Engineer: The target is a CAP domain-containing protein from Rhodobacterales: MLRVLTAGIAVALCLSGCGGSSVQRVPGAPHLRASDLDEVQMNMLESVNDMRRLAGVAPVALSPELSRAAAAQAADISAQKRAWAWGSDWSSPYARIARAGYPGQLVAELYSQSFDTELETLTAWLQDEAWAESIRDPAATDLGFAFHQDASGMIWWVLTLGSRGGAAQ

The starting binder is a nanobody, numbered sequentially: QVQLVESGGGLVRTGGSLRLSCAASGSIFRLYYMKWYRQAPGLQREWIATIRRSGRTDYASSVEGRFTGSRENEETVYLYLNNLEPEDTAVYYCEVYSVFDAKNYWGQGTQVTVSS

In silico complex, binder last:
Amino acid sequence: MLRVLTAGIAVALCLSGCGGSSVQRVPGAPHLRASDLDEVQMNMLESVNDMRRLAGVAPVALSPELSRAAAAQAADISAQKRAWAWGSDWSSPYARIARAGYPGQLVAELYSQSFDTELETLTAWLQDEAWAESIRDPAATDLGFAFHQDASGMIWWVLTLGSRGGAAQ
Amino acid sequence: QVQLVESGGGLVRTGGSLRLSCAASGSIFRLYYMKWYRQAPGLQREWIATIRRSGRTDYASSVEGRFTGSRENEETVYLYLNNLEPEDTAVYYCEVYSVFDAKNYWGQGTQVTVSS
């Protein structure tokens, strides 16, 4: 499969003196860029909340703290070339959300690698029984979401669900 | 559930222009990406453009600078085909993806024929 990457920030690429490698995007793949993060986060949040509404559970809110933890892990698993729960510093998802300042508890962390969109990624996560249950978990109150695209064009996805449990005052 | 209808194809001379439309109906989910593909006789289907809900559009290199995508509303997008060449002759298809159905939906296509 030929991979082609078209960067929408051509001026920034021209100013890079670091000697990084060119990335070829996969034909037919959407052109995701770092500037797309807000849109992609909202698409994911809305899609998760649609699934939760159909299951009769309350919606989750986007959490800046959980999103920062998700972004750090997406970059980390991309650098590790391994989609899994552990940071390169041996941190757990629990430790990472605590470092990001999240005041609640971890419900779940979901992760994957692919060239798909956030929508196809959510579909894949919903095929996993435990992750599908976590996405619809009534205890979850907050969601963080991020992606990282590496030099090969591979996209690394992390979604984190948290609970502030009980009434927030 | 979702039906997509492409329209606006036709016969046009080299250098001419057309506007293609894709109209969705029956969707109970948000149409985050509406994509255009084309398929020439004997060739594989080729992605040509992706139109986001914001209207921002990404293009294949083969059509960049000649084709322009736009979004009228949640259910309708356009593809403006300019400076058409005989190699642009194809059936043009619109596509959307549903997380609800875990499924891609395609229209029936609209024929574009560019004569020399």

How does it sit?

Analyst: Every structure and change in binding here is computed, not measured. The binder's Arg30 (CDR1) and Arg52, Arg53 and Arg56 (CDR2) form salt bridges along the target's acidic Asp36, Glu39, Glu46 and Asp50. Its Tyr32 and Tyr33 (CDR1) and Tyr97 and Val99 (CDR3) gather around target Leu119, while Phe100 rests on target Met51 and Leu54. This design is the first incumbent, the one to beat.

Engineer: Does a variant with proline in place of Tyr32 and histidine in place of Tyr97 gain or lose affinity?

Analyst: It loses a great deal of predicted affinity. The tyrosines hydrogen-bond to target Glu46 and Thr123 respectively, but the variant has no reliable pose to show what becomes of those bonds.

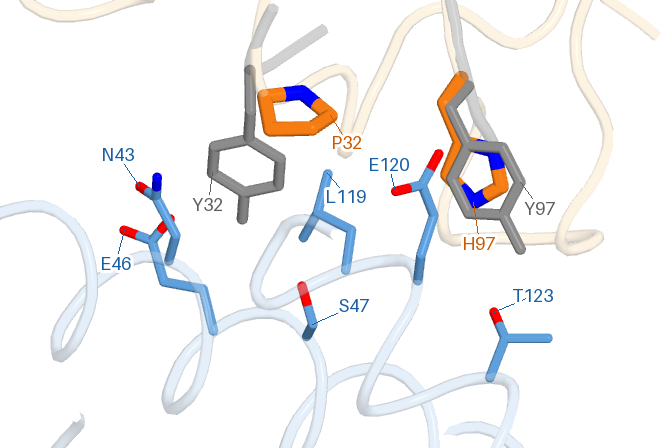
Pro32 and His97 overlaid on the incumbent's pose near target Glu46, Leu119 and Thr123, with old side chains gray, new ones orange and target residues blue. The close-ups each come from a single predicted structure, whose polar contacts are dashed; the discussion ignores those that don't recur across predictions.

Engineer: Weaker or stronger: asparagine in place of Tyr33, tyrosine in place of Arg52, glutamate in place of Arg56 and arginine in place of Tyr97?

Analyst: Far weaker, as modelled, with no settled pose. Two arginines that pair with target Asp36 disappear, and the new glutamate may repel it.

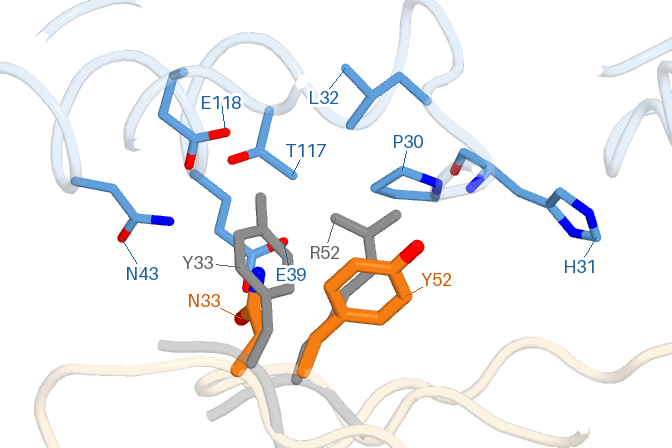
Asn33 and Tyr52 overlaid on the incumbent's pose near target Glu39 and Glu118.

Engineer: Which way do leucine in place of Tyr33 and lysine in place of Arg52 push binding?

Analyst: Sharply downward in the prediction, leaving the placement uncertain. Lysine keeps the charge, but leucine cannot reproduce Tyr33's hydrogen bond to target Glu118.

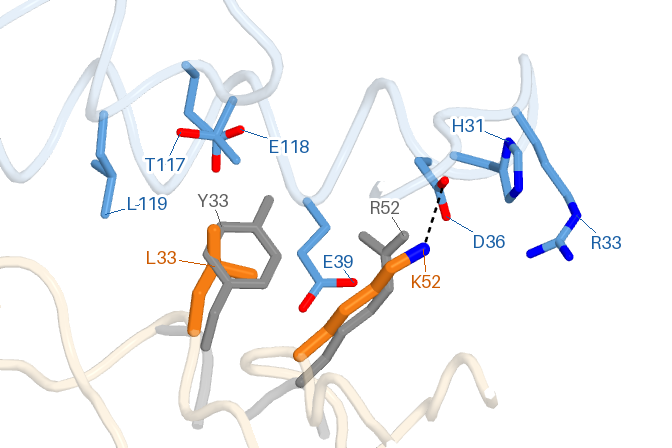
Leu33 and Lys52 near target Asp36, Glu39 and Glu118.

Engineer: Would I get a better binder by ordering histidine in place of both Arg30 and Tyr33, tyrosine in place of Asp58 and valine in place of Phe100?

Analyst: No, a much worse one is expected. The histidines hydrogen-bond to target Asp50 and Glu118, but the pose shifts. The salt bridges of Arg30 and Asp58 vanish, Arg52 trades target Asp36 for Glu118, and valine misses target Met51.

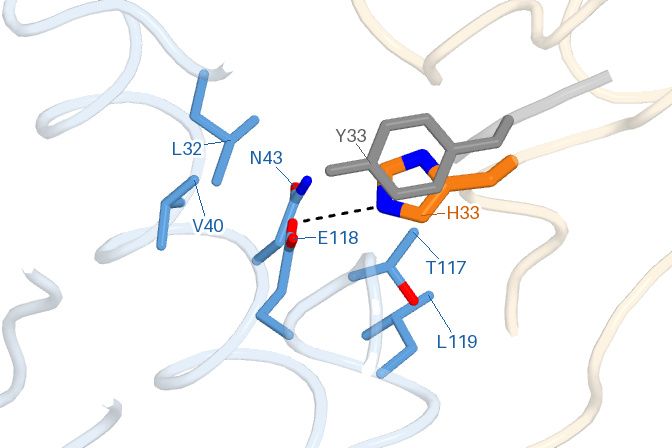
His33 near target Thr117, Glu118 and Leu119.

Engineer: Does the variant with methionine in place of Tyr33, glutamine in place of Arg52, glutamate in place of Arg56 and asparagine in place of Asp58 outperform the incumbent?

Analyst: No, it is predicted to underperform badly, without a dependable pose. Stripping away CDR2's salt bridges, including Asp58's to target Arg33, plausibly contributes.

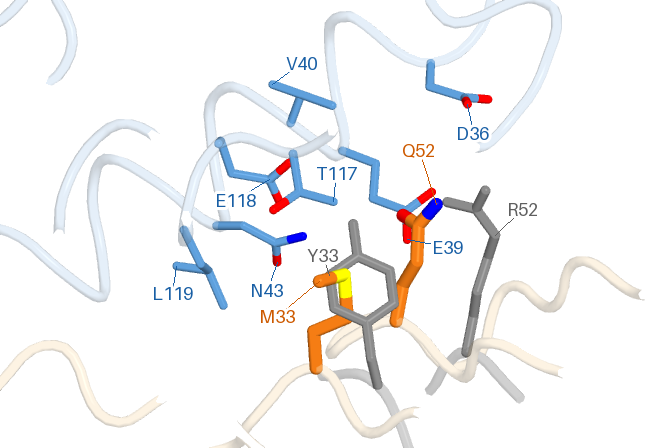
Met33 and Gln52 near target Asp36, Glu39 and Glu118.

Engineer: Is the binder predicted to be better with phenylalanine in place of both Tyr32 and Tyr33, arginine in place of Ser54 and tryptophan in place of Tyr59?

Analyst: No, predicted far worse, with no clear docking. Ser54 and Tyr59 have little or no target contact, so suspicion falls on the missing hydroxyls that could bond to target Glu46 and Glu118.

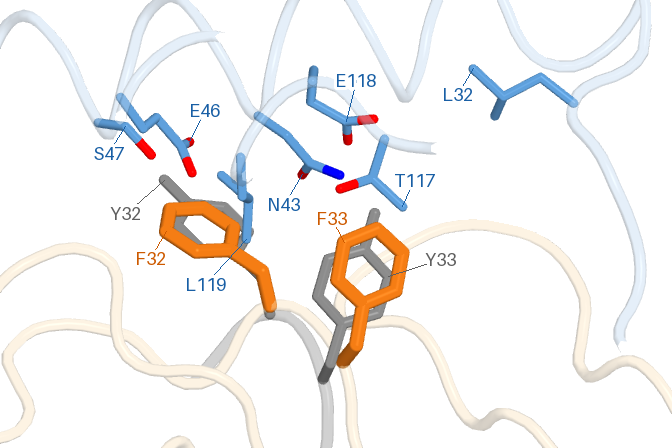
Phe32 and Phe33 near target Glu46, Glu118 and Leu119.

Engineer: Is affinity gained or lost with asparagine in place of Arg53 and arginine in place of Phe100?

Analyst: Much is lost in the model, and the pose is unresolved. Asparagine cannot form Arg53's salt bridge to target Glu46, and arginine probably suits the greasy target Met51 and Leu54 poorly.

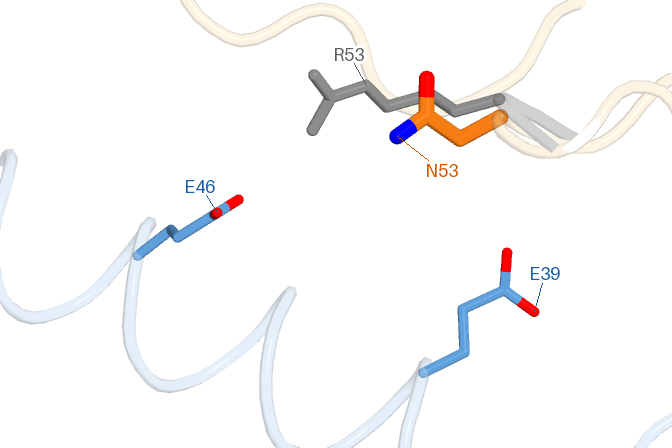
Asn53 overlaid on the incumbent's pose near target Glu39 and Glu46.

Engineer: Weaker or stronger: phenylalanine in place of Tyr33 and glutamine in place of Asn104?

Analyst: Much weaker by prediction, with no trustworthy pose. Asn104 makes no lasting target contact, which suggests, without isolating it, that Tyr33's hydrogen bond to target Glu118 matters.

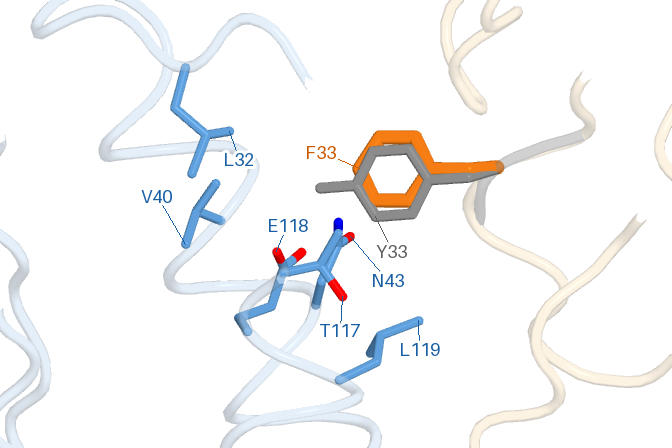
Phe33 overlaid on the incumbent's pose near target Glu118 and Leu119.

Engineer: Where does binding go with tryptophan in place of Arg30, arginine in place of Tyr33, phenylalanine in place of Asp58 and aspartate in place of Tyr59?

Analyst: Steeply downward, as computed, and no firm pose emerges. Salt bridges to target Glu46, Asp50 and Arg33 lose their binder partners, and arginine may imitate Tyr33's packing poorly.

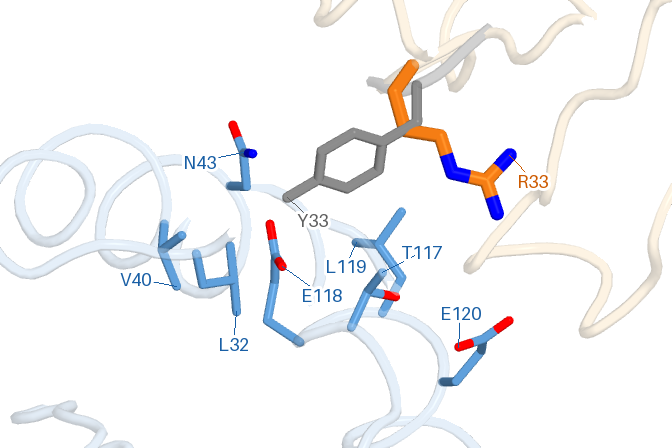
Arg33 of the binder overlaid on the incumbent's pose near target Glu118 and Leu119.

Engineer: Would ordering histidine in place of Tyr97 and leucine in place of Asp101 give me a better binder?

Analyst: Yes, a better one is predicted, and it becomes the incumbent. Histidine keeps tyrosine's packing on target Leu119 and Glu120 and its hydrogen bond to Thr123, and now packs against that threonine too. The binder's Lys35 gains a salt bridge to target Glu120, and Phe29 settles on target Asp50 and Leu54. Position 101 makes no steady contact either way, though shedding its negative charge might help near an acidic surface. Neither replacement earns sole credit.

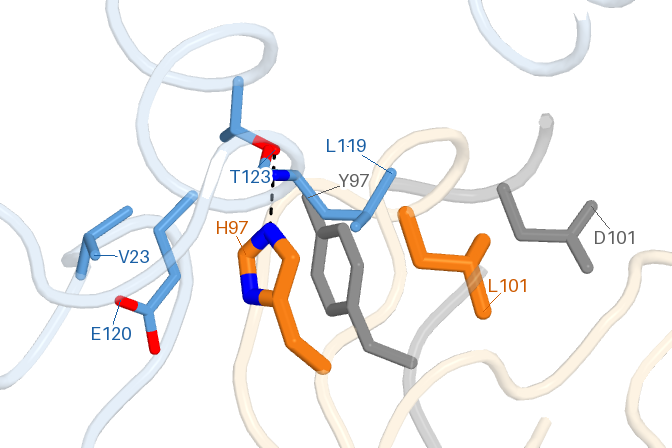
The His97 and Leu101 replacements, with target Leu119, Glu120 and Thr123.

Engineer: Is that incumbent outperformed with glutamine in place of Phe29, glycine in place of Arg52, tyrosine in place of Asp58 and tyrosine in place of His97?

Analyst: No, the variant falls far short in the prediction. Tyr97 matches histidine's contacts, and Tyr58 swaps a salt bridge for packing and a hydrogen bond to target Asp36. But Phe29's packing goes, along with Arg52's bridges to target Asp36 and Glu39 and Lys35's to Glu120.

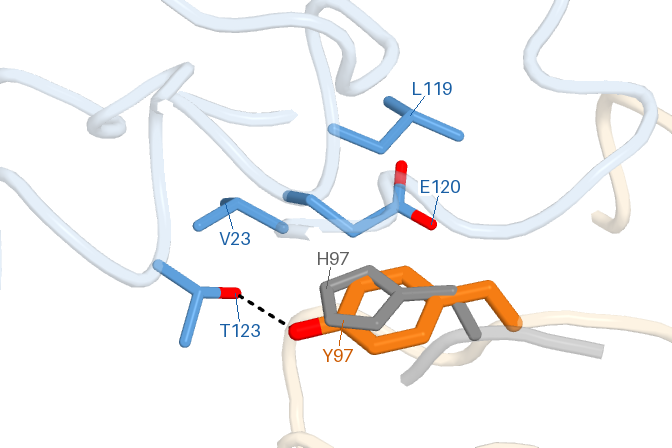
Tyr97 near target Leu119, Glu120 and Thr123.

Engineer: Is histidine in place of both Tyr33 and Arg52 predicted to be better?

Analyst: No, predicted much worse. His33 still hydrogen-bonds to target Glu118 but stops packing on it and Leu119, so that bond alone may not suffice. His52, shorter and mostly neutral, only grazes target Glu39, forfeiting arginine's salt bridges.

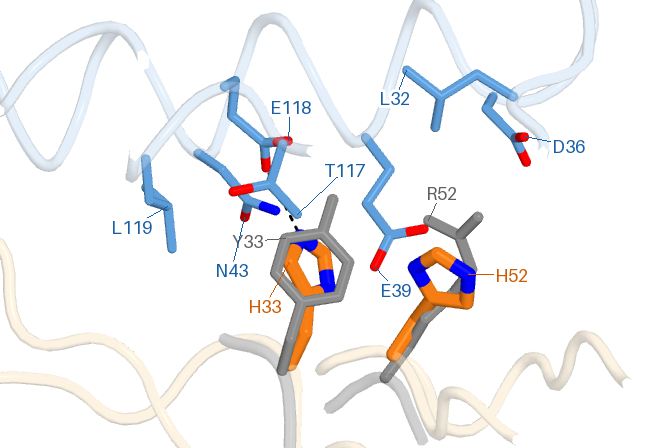
His33 and His52 near target Asp36, Glu39 and Glu118.

Engineer: Do glycine in place of Tyr32 and threonine in place of Ser98 gain or lose affinity?

Analyst: They lose heavily in the model. Glycine gives up tyrosine's packing on target Asn43 and bond to Glu46, and scarcely reaches Leu119. Threonine loses serine's faint touch on target Thr123. Target Glu39 gains hydrogen bonds from the binder's Ser54 but loses its bridge to Arg52.

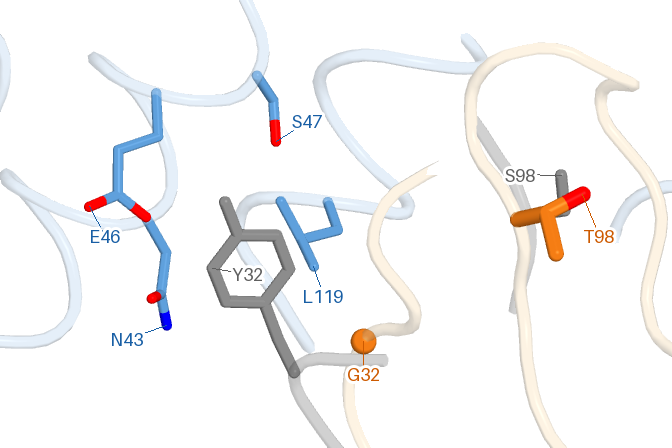
The Gly32 and Thr98 replacements, with target Asn43, Glu46 and Leu119.

Engineer: Weaker or stronger: serine in place of Phe29, proline in place of Tyr32, leucine in place of Phe100 and arginine in place of Lys103?

Analyst: Stronger, as predicted, so all four enter the incumbent. Proline lacks the bond to target Glu46 but, unlike glycine, keeps the packing on Asn43 and Leu119. Leu100 still covers target Leu54, Ser29 gives up most of phenylalanine's contact, and Arg103 has no steady partner. Elsewhere, the binder's Trp47 packs on target Pro27, Arg56 bonds to target His31's backbone, and Glu64 pairs with target Arg25, which may explain the gain. Pro32 and His97 fared badly together in the starting design, so context evidently matters, though the contacts don't show why.

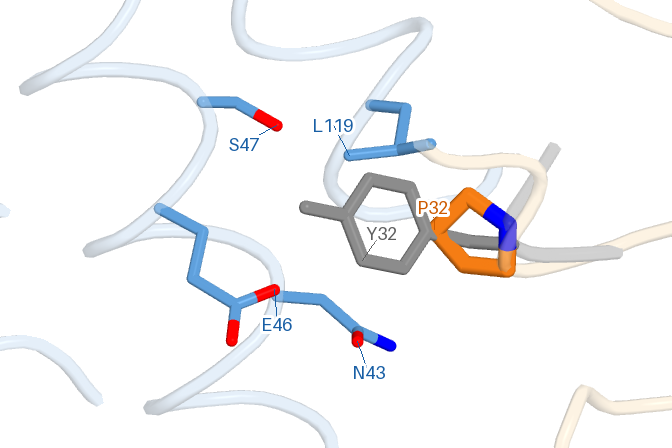
Pro32 near target Asn43, Glu46 and Leu119.

Engineer: In which direction do arginine in place of Ser54 and asparagine in place of Arg56 push binding?

Analyst: Downward, in the model. Arg54 finds no steady partner, and Asn56 merely brushes target Glu39, surrendering arginine's hold on target His31, Arg33 and Asp36. The binder's Asp58 regains its bridge to target Arg33, but the contacts with target Pro27 and Arg25 go.

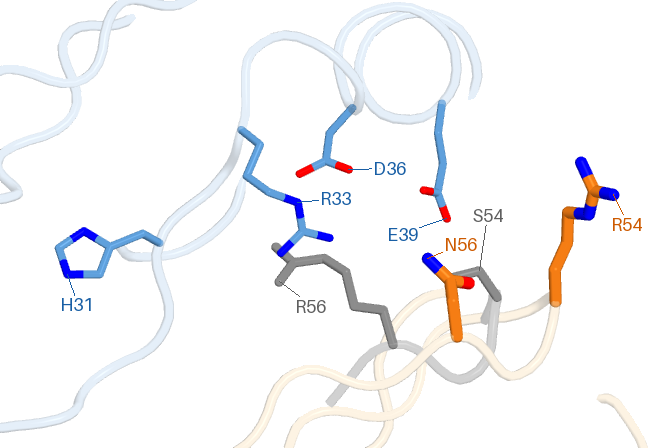
The Arg54 and Asn56 replacements, with target His31, Arg33, Asp36 and Glu39.

Engineer: Would I do better ordering tyrosine in place of Arg30, phenylalanine in place of Tyr33, proline in place of Lys35 and leucine in place of Val99?

Analyst: No, expect a far worse binder, with no credible pose. The groups that engage target Asp50, Glu118 and Glu120 are removed, and proline may distort its strand.

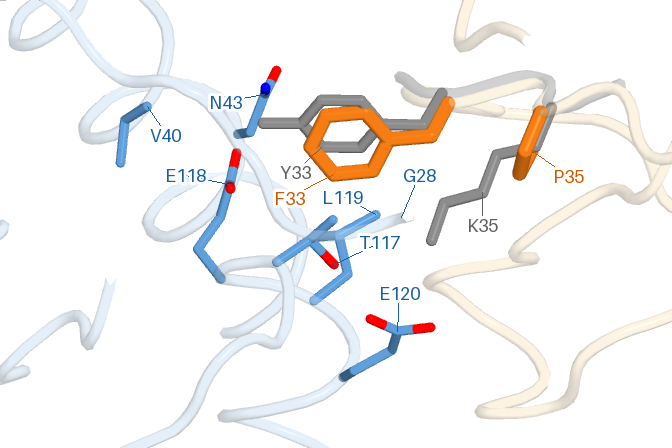
Phe33 and Pro35 overlaid on the incumbent's pose near target Glu118 and Glu120.

Engineer: Does the variant with glycine in place of Tyr33, arginine in place of Lys35, serine in place of Arg56 and tyrosine in place of Leu100 outperform the incumbent?

Analyst: No, it is predicted to trail far behind, its position undetermined. Arginine preserves Lys35's charge, but glycine offers no ring for target Leu119, and serine no charge for target Asp36.

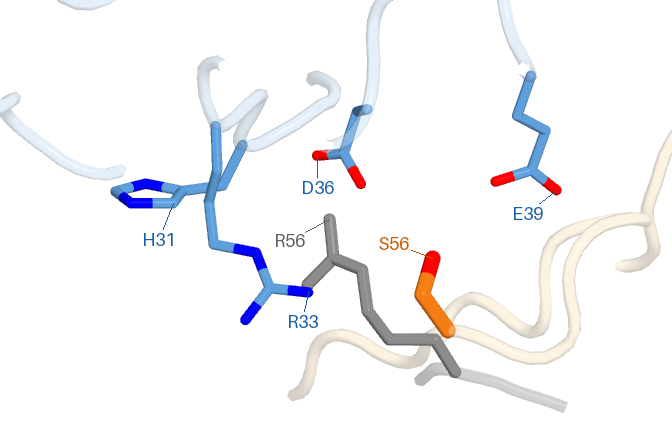
Ser56 overlaid on the incumbent's pose near target His31, Arg33 and Asp36.

Engineer: Which design is best overall?

Analyst: The one carrying Ser29, Pro32, His97, Leu100, Leu101 and Arg103, predicted to bind far better than the start, with a confidently modelled interface: QVQLVESGGGLVRTGGSLRLSCAASGSISRLPYMKWYRQAPGLQREWIATIRRSGRTDYASSVEGRFTGSRENEETVYLYLNNLEPEDTAVYYCEVHSVLLARNYWGQGTQVTVSS

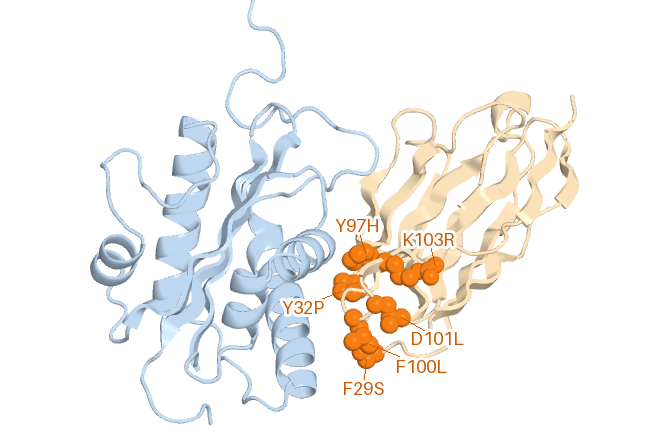
The final complex, with the target pale blue, the binder pale orange and side chains that differ from the start as orange spheres.

Engineer: What does this target want from a binder?

Analyst: The predictions favor positive charge facing its acids: binder Arg30 for target Asp50, Lys35 for Glu120, Arg52 for Asp36 and Glu39, Arg53 for Glu46 and Arg56 for Asp36. They favor tyrosine at binder position 33, which both packs on target Leu119 and bonds to Glu118. Around that leucine, binder position 32 takes a side chain that packs, such as proline, 97 a ring that hydrogen-bonds to target Thr123, and 99 a nonpolar valine. Position 100 suits a hydrophobic residue against target Leu54. Since replacements always came in groups, these are inferences, but the predictions argue against replacing Tyr33, stripping the CDR2 arginines, leaving position 32 without a side chain or putting a charge at 100.